User: The site on this bacterial glucose-6-phosphate isomerase is a patch of strands and loops lined mostly with nonpolar side chains. How does a nanobody get a specific grip on a surface with so few polar groups?

The target is: MITVTARKLNEMKKVLMDETVFGPSEIYFVVKNPPQNITILLPNLLGKEFNKTYGHYHKPHYPEKYTLLYGKGAVLMQRLKNENDYFGDISKIKFVKLKLNKEFLIPKGFGHSLVNLGDVPLITKDDWNDKNASHLYEPITTKRGMGYYVVKGENGETEFVENCNYNNLPKLIW

The starting nanobody is: EVQLVESGGGLVQAGGSLRLSCVASGITVGSSIMAWYRQPPGNERDWVATIYVTIKVYADSVKGRFTVSRDNAKNTLYLQMNSLEPEDTATYYCWDVFSRIWGQGTLVTVSS

The two are predicted to dock like this:
């Protein structure tokens, strides 16, 4: 059965750099049809921050493949220092631009968020199936997002702001 | 072979309305991610609207004035354009995300 879900801006405020921003009431959509789920992530900014998915880990740890179908986007992904401590420190964090029609493997152990870097909808497919693992949002919510916020700079370039709710945050690899 | 054929363009006065059609063959519109783009004279193609399943999303410049829809029985995508402005003058294209096929376009001219 195909199901459609939508992420409300109000739900996202718990993980945004600036929780007071204005924007569309729904900022991304997921069409679940395993093994091909479609995400449509709108191109709006959230203040200075690029629009993004909420962010989550898999529990138990399980990999996921993304393919960029349309637009410009990236995966922000981070690995727990202790894989058994979902609320602990981060050992590695990477920002990886997706390439059109290329599969990208998010390795097991990496929490991740999809980021729209463009001015059109970012459209991806992924191979997720709820039978493999569940999405764990609480560690991301507790820390108000991923280790970095991805923002649009004054000249339109991609910039990164450390999320001060993380301790000992490693330097971003990009 | 995938083909997309746009029609319904023409000359219209500002404030007017126009409905564009995109007849598809070789794909099923109802199960595809379909979009409308427009190319103003001398400019790049701009995204207008996207439809997939029950999802309809619009560029800010057309939100509230344009409506994307489809008729699965006719395998046809529509763009209803209301409250047209001279800035809406462009060649309008339909686009299928999965096949990456463009139509040939249909010209819309909005006079002031």
């Amino acid at each position: 059965m195909i199901t459609v879900t939508a992420r409300k801006l109000n739900e996202m405020k718990k993980v945004l750099m600036d929780e007071t921003v204005f924007g569309p009431s729904e900022i991304y959509f997921v069409v679940k049809n395993p093994p091909q789920n479609i995400t449509i992530l709108l191109p709006n900014l959230l203040g200075k921050e690029f629009n993004k998915t909420y962010g989550h880990y898999h529990k138990p740890h399980y990999p996921e493949k993304y393919t960029l179908l349309y637009g410009k986007g990236a995966v922000l992904m981070q690995r727990l220092k202790n894989e058994n401590d979902y609320f602990g420190d981060i050992s590695k964090i990477k920002f990886v631009k997706l390439k059109l029609n290329k599969e990208f493997l998010i390795p097991k152990g990496f929490g991740h968020s999809l980021v729209n870097l463009g001015d059109v909808p970012l459209i991806t497919k992924d191979d997720w199936n709820d039978k493999n693992a569940s999405h764990l949002y609480e560690p991301i919510t507790t820390k108000r997002g991923m280790g970095y916020y991805v923002v649009k700079g004054e000249n339109g370039e991609t910039e990164f702001v450390e999320n001060c709710n993380y301790n000992n945050l490693p330097k971003l690899i990009w | 072979e995938v083909q997309l054929v746009e029609s319904g363009g023409g000359l219209v006065q500002a404030g007017g309305s126009l409905r564009l059609s995109c007849v598809a063959s070789g794909i099923t519109v109802g199960s595809s991610i379909m979009a409308w783009y427009r190319q103003p004279p001398g400019n790049e193609r701009d995204w207008v609207a996207t439809i997939y399943v029950t999802i309809k999303v619009y560029a800010d410049s057309v939100k509230g004035r344009f409506t994307v829809s489809r008729d699965n029985a006719k395998n046809t995508l529509y763009l209803q354009m209301n409250s047209l402005e001279p800035e809406d003058t462009a060649t309008y294209y339909c686009w299928d995300v999965f096949s990456r096929i463009w139509g040939q376009g249909t010209l819309v001219t909005v006079s002031s």

Model: All structures and outcomes here are model predictions, so experiments might show something different. Numbering is sequential along each chain, rather than by an antibody scheme.

The binder's CDR2 loop lays Tyr52, Val53, Ile55 and Val57 across target Val4, Phe29, Val31, Ile38, Ile40 and Leu42. CDR3 sits around target Leu69. From the framework, Tyr37 hydrogen-bonds to target Tyr70, and Trp47 covers target Val120 and Pro121.

User: What does the binder substitution Tyr52Leu do?

Model: Predicted binding is reduced. The tyrosine rests against target Val31, Ile38 and Ile40, whereas the mutant cannot be placed reliably. Leucine is nonpolar too, but may be too small to replace the ring.

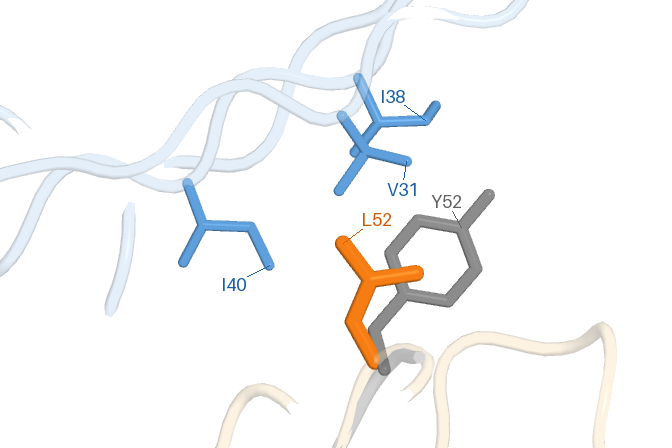
Tyr52Leu is overlaid on the earlier pose, with the old side chain gray, the new one orange, and target Val31, Ile38 and Ile40 blue. Each close-up shows one of several predicted models, with close polar atoms joined by dashes; the description keeps to bonds found in a majority of the models.

User: And Ile33Glu + Tyr52Glu + Ile55Pro + Val57Leu?

Model: Predicted affinity decreases sharply, and no dependable pose emerges. All the original residues touch nonpolar groups, including CDR1's Ile33 on target Ile38 and Ile123. Burying carboxylates is probably costly, and proline may distort CDR2, but these effects cannot be separated.

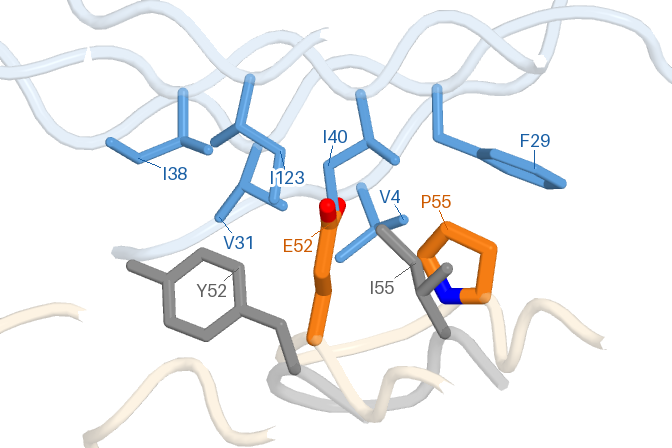
Tyr52Glu and Ile55Pro are overlaid on the earlier pose near target Val4, Phe29, Val31, Ile38 and Ile40.

User: What about Ile55Leu?

Model: It is inferior by the score. Ile55 fits against target Val4, Phe29 and Ile40, and its isomer leaves the binder's placement uncertain. That suggests branching matters here as well as hydrophobicity.

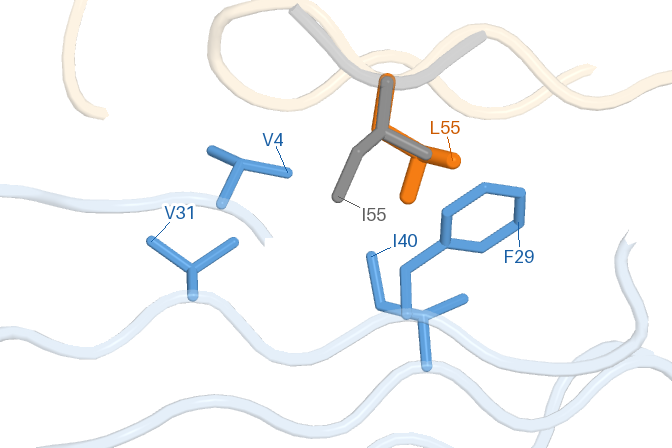
Ile55Leu is overlaid on the earlier pose beside target Val4, Phe29, Val31 and Ile40.

User: How does Tyr52Arg fare?

Model: Predicted binding is greatly reduced, with no trustworthy pose. Arginine would bring a charge to the tyrosine's partners, target Val31, Ile38 and Ile40, which probably cannot compensate for the water it sheds.

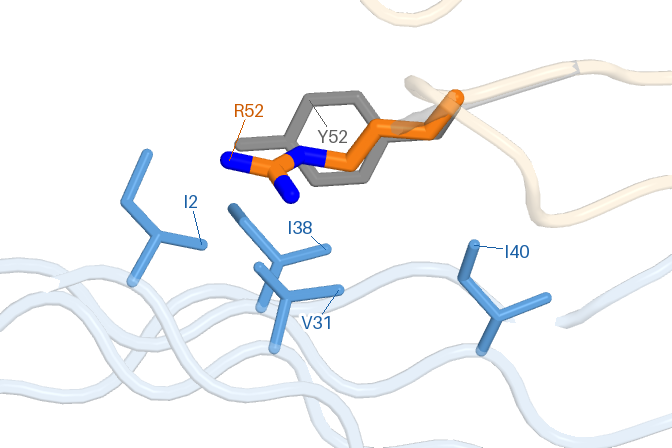
Tyr52Arg is overlaid on the earlier pose among target Ile2, Val31, Ile38 and Ile40.

User: What happens with Val53Ile + Arg100Lys?

Model: The modelled interface improves greatly, making this the best design so far. Binder residue 53 moves its contact from target Val4 to Val31. In CDR3, arginine's hydrogen bond to target Asn101 gives way to one from lysine to the backbone of target Leu69. Either substitution could account for the gain, and both are carried forward.

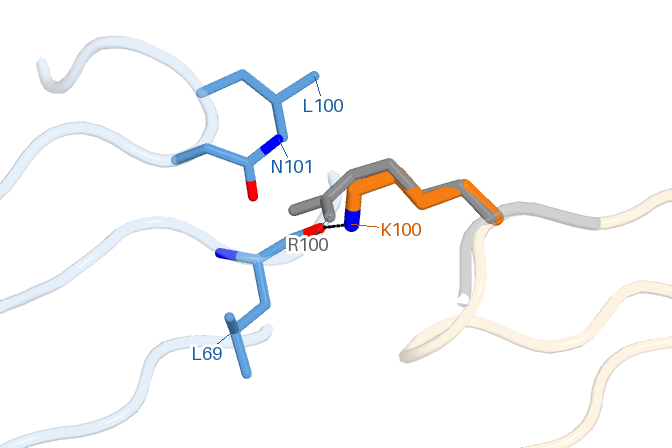
Arg100Lys is shown with target Leu69, Leu100 and Asn101.

User: And Val57Ile on that design?

Model: Predicted affinity decreases. Isoleucine keeps valine's contacts with target Phe29 and Leu42 and adds Pro121, but binder Ile55 loses target Ile40. The extra methyl group may displace its neighbour in this background.

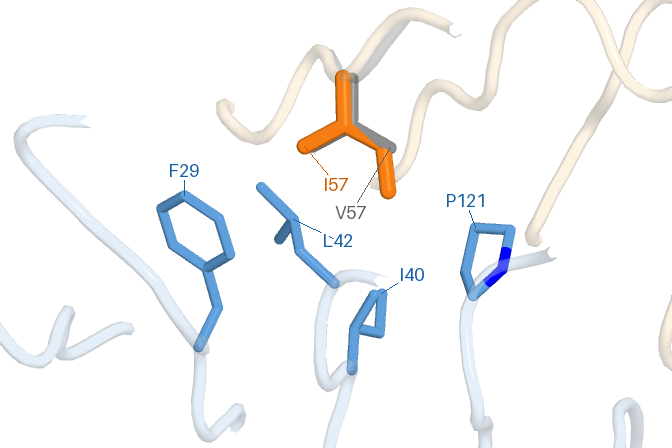
Val57Ile is shown with target Phe29, Ile40, Leu42 and Pro121.

User: What does Lys100His do?

Model: The modelled interface deteriorates. Histidine leans on target Leu100 and gives up lysine's hydrogen bond to the target Leu69 backbone, apparently a poor exchange in this setting.

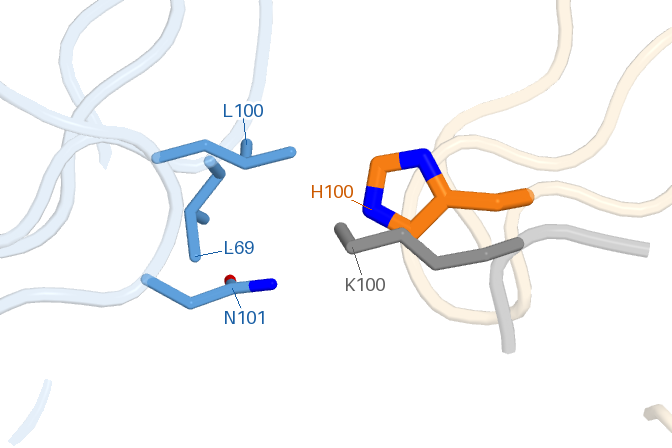
Lys100His appears beside target Leu69, Leu100 and Asn101.

User: How about Thr50Val + Ile55Tyr + Val57Leu + Val97Ile?

Model: This mutant is far inferior by the score and has no reliable placement. Beforehand, Thr50 in CDR2 and Val97 in CDR3 only graze the target, while Ile55 and Val57 both press on target Phe29. Reshaping that pair may cause crowding, though no substitution is isolated.

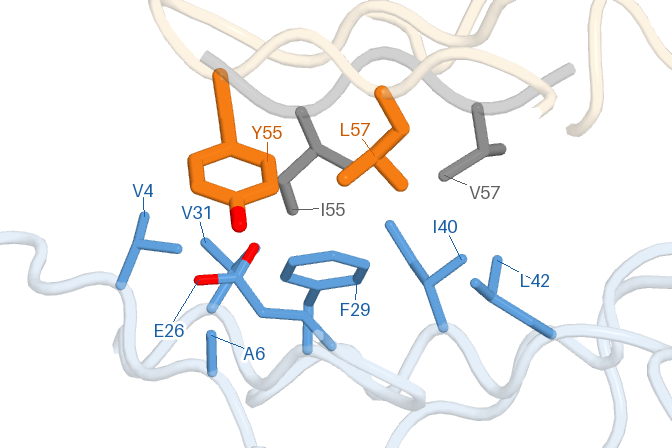
Ile55Tyr and Val57Leu are shown near target Val4, Phe29, Val31, Ile40 and Leu42.

User: And Tyr52Phe + Phe98Arg?

Model: Predicted affinity decreases steeply, and the binder adopts a different pose. Residue 52 keeps target Ile40 but swaps Val31 and Ile38 for Leu42 and Pro121. CDR3 residue 98 leaves target Ile38 and Leu69 for Phe29 and a salt bridge with target Glu26. A new ion pair need not mean a better interface, and either substitution might drive the move.

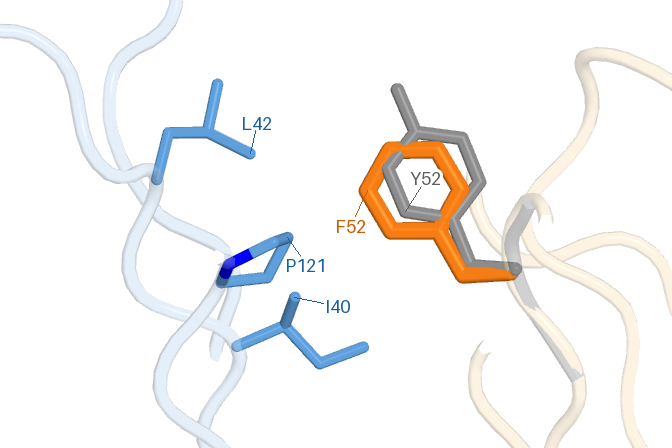
Tyr52Phe is shown near target Ile40, Leu42 and Pro121, with the old binder overlaid on the new pose.

User: What comes of Ile53Val + Trp95Leu + Phe98Glu + Lys100Met?

Model: The modelled interface deteriorates badly, and the pose shifts. Residue 53 loosens its hold on target Val31, as does CDR3 residue 95 on target Tyr70. Glu98 finds no lasting partner in place of target Ile38 and Leu69, and Met100 lacks lysine's hydrogen bond. The losses probably add up.

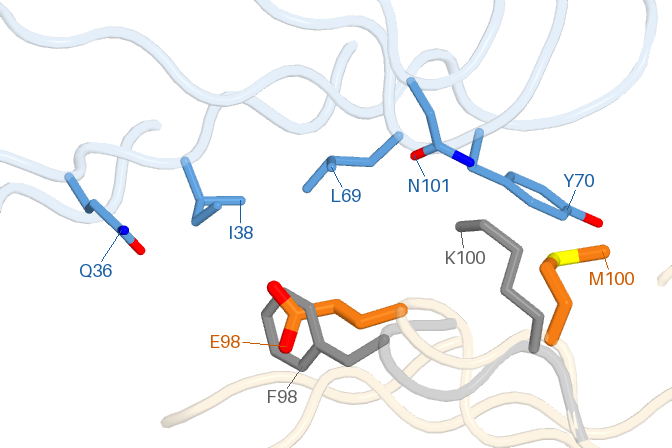
Lys100Met and Phe98Glu appear with target Gln36, Ile38, Leu69, Tyr70 and Asn101.

User: What about Tyr52Val + Ile55Lys?

Model: Predicted binding is strongly reduced, leaving the pose unresolved. Valine removes the ring from target Val31, Ile38 and Ile40, and lysine would put a charge beside target Val4 and Phe29. Both plausibly contribute.

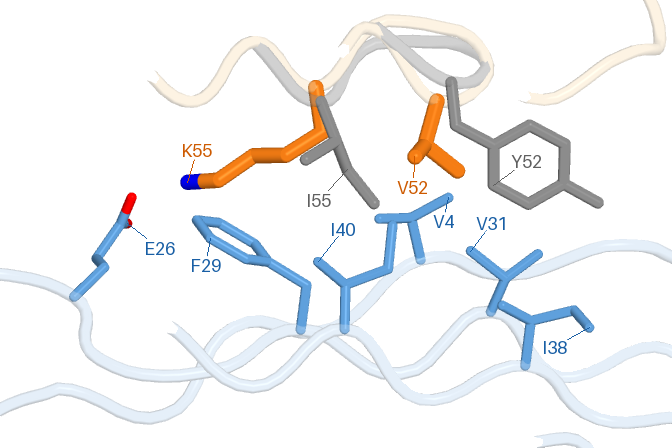
Tyr52Val and Ile55Lys are overlaid on the earlier pose near target Val4, Phe29, Val31, Ile38 and Ile40.

User: And Phe98Leu?

Model: Predicted affinity increases, so this becomes the best design so far. Leucine retains target Leu69 but releases Ile38. Binder Val97 now settles against target Tyr70, while binder Trp47 loses target Val120. A smaller nonpolar side chain may let CDR3 seat more comfortably.

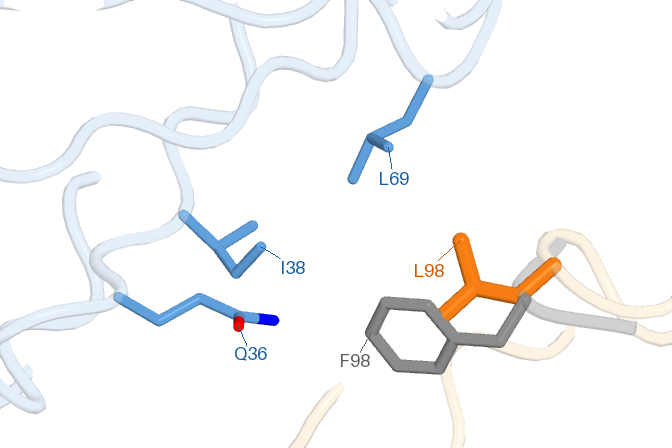
Phe98Leu is shown with target Gln36, Ile38 and Leu69.

User: How does Val57Ile + Ser99Asn compare?

Model: It is inferior by the score. Again Ile57 adds target Pro121 while binder Ile55 loses target Ile40, and this time binder Tyr37 gains target Val120. CDR3 residue 99 has no persistent contact in either form, so the CDR2 trade may be responsible.

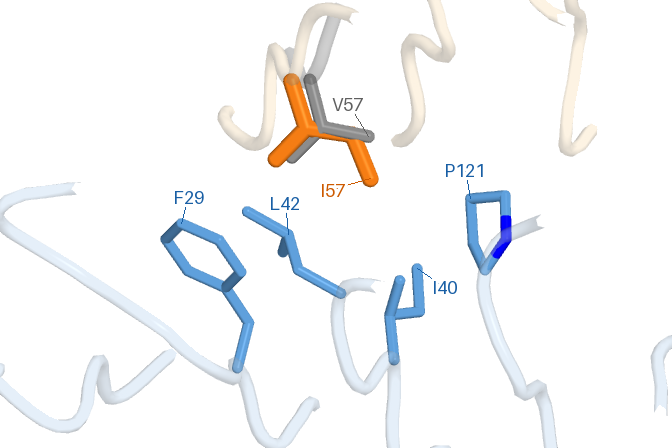
Val57Ile appears among target Phe29, Ile40, Leu42 and Pro121.

User: And Val57Ile + Trp95Ile + Ser99Asn + Lys100His?

Model: Predicted binding is improved, and all four substitutions are carried forward. Residue 95 leaves target Tyr70, and His100 takes up that ring, replacing a lysine that by now only brushes target Leu69 and Leu100. Binder Tyr37 and Trp47 both gain target Val120. Ile57 brings the same trade as before, and Asn99 stays unengaged.

Only Trp95Ile + Lys100His distinguishes this from the previous mutant, so that pair makes the difference. Since histidine alone was unfavorable earlier, removing the bulky tryptophan may be what lets it reach target Tyr70.

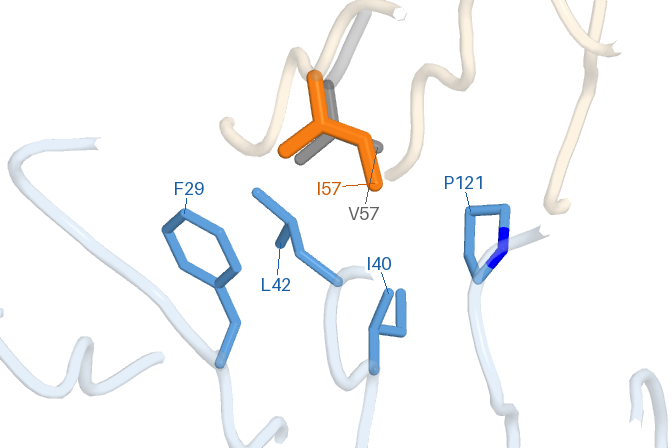
Val57Ile is drawn against target Phe29, Ile40, Leu42 and Pro121.

User: What does Tyr52Leu do in this background?

Model: Predicted affinity decreases greatly. Tyrosine spans target Val31 and Ile40, while leucine holds only Ile40. Target Tyr70 also loses its packing with binder His100 and gains packing with binder Tyr37. As before, the ring's reach seems important.

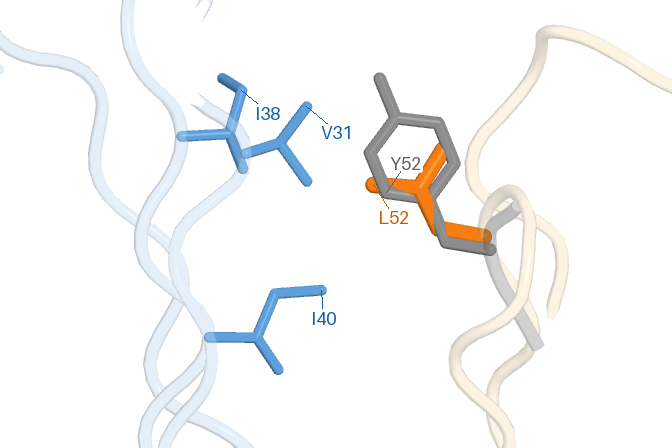
Tyr52Leu is shown with target Val31, Ile38 and Ile40.

User: What about Ile53Met + Leu98Lys?

Model: The modelled interface deteriorates severely. Methionine keeps target Val31 and adds Ile2, but residue 98 abandons target Leu69 and lies near target Lys125. Binder Trp47 loses target Pro43, binder His100 loses target Tyr70, and binder Tyr37 shifts its packing from target Val120 to Tyr70. Repulsion between the lysines is a plausible cause, though methionine may share the blame.

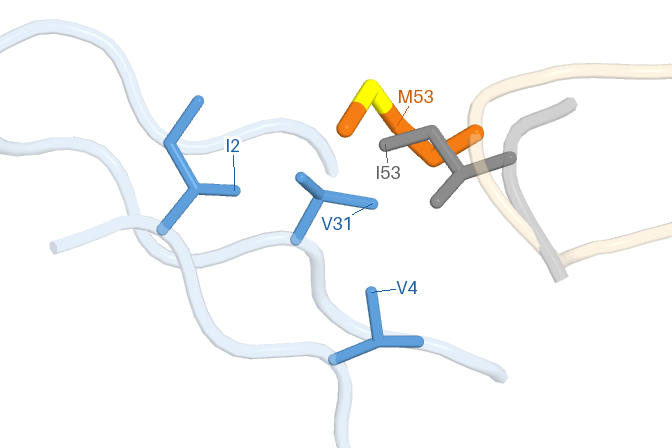
Ile53Met is shown with target Ile2, Val4 and Val31.

User: Which design is best overall?

Model: The one carrying Val53Ile + Val57Ile + Trp95Ile + Phe98Leu + Ser99Asn + Arg100His relative to the start. It is far superior to the starting design by the score, and its interface is predicted with confidence.

Its sequence is: EVQLVESGGGLVQAGGSLRLSCVASGITVGSSIMAWYRQPPGNERDWVATIYITIKIYADSVKGRFTVSRDNAKNTLYLQMNSLEPEDTATYYCIDVLNHIWGQGTLVTVSS

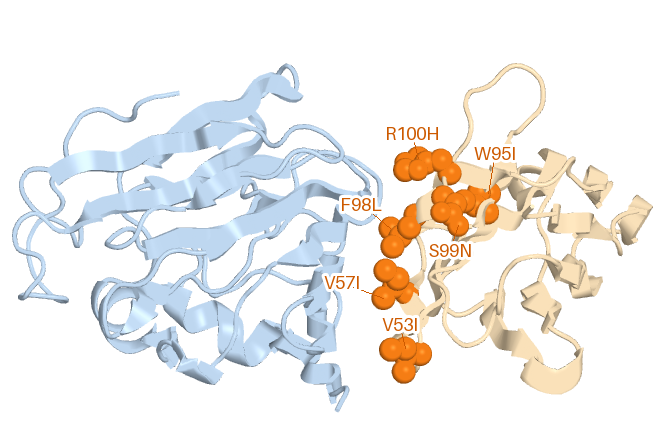
The whole final complex shows the target in pale blue, the binder in pale orange and the side chains that differ from the start as orange spheres.

User: So what does this target want from a binder?

Model: The predictions favor closely fitted nonpolar side chains. In CDR2, that means tyrosine at 52 across target Val31 and Ile40, with beta-branched residues nearby: isoleucine at 53 on target Val31, isoleucine at 55 on target Val4 and Phe29, and valine or isoleucine at 57 on target Phe29 and Leu42. Valine does better in the only isolated comparison at 57.

In CDR3, they favor leucine at 98 on target Leu69, with Val97 and His100 against target Tyr70, the histidine succeeding only alongside a smaller residue at 95. Binder Ile33 on target Ile123, Trp47 on the target loops, and the hydrogen bond from Tyr37 to target Tyr70 complete the interface.

They disfavor shrinking binder residue 52 or changing the branching at 55. Charges at binder positions 33, 52, 55 and 98 also look best avoided: every mutant carrying one has much lower predicted affinity, although only at 52 is a charge tested alone.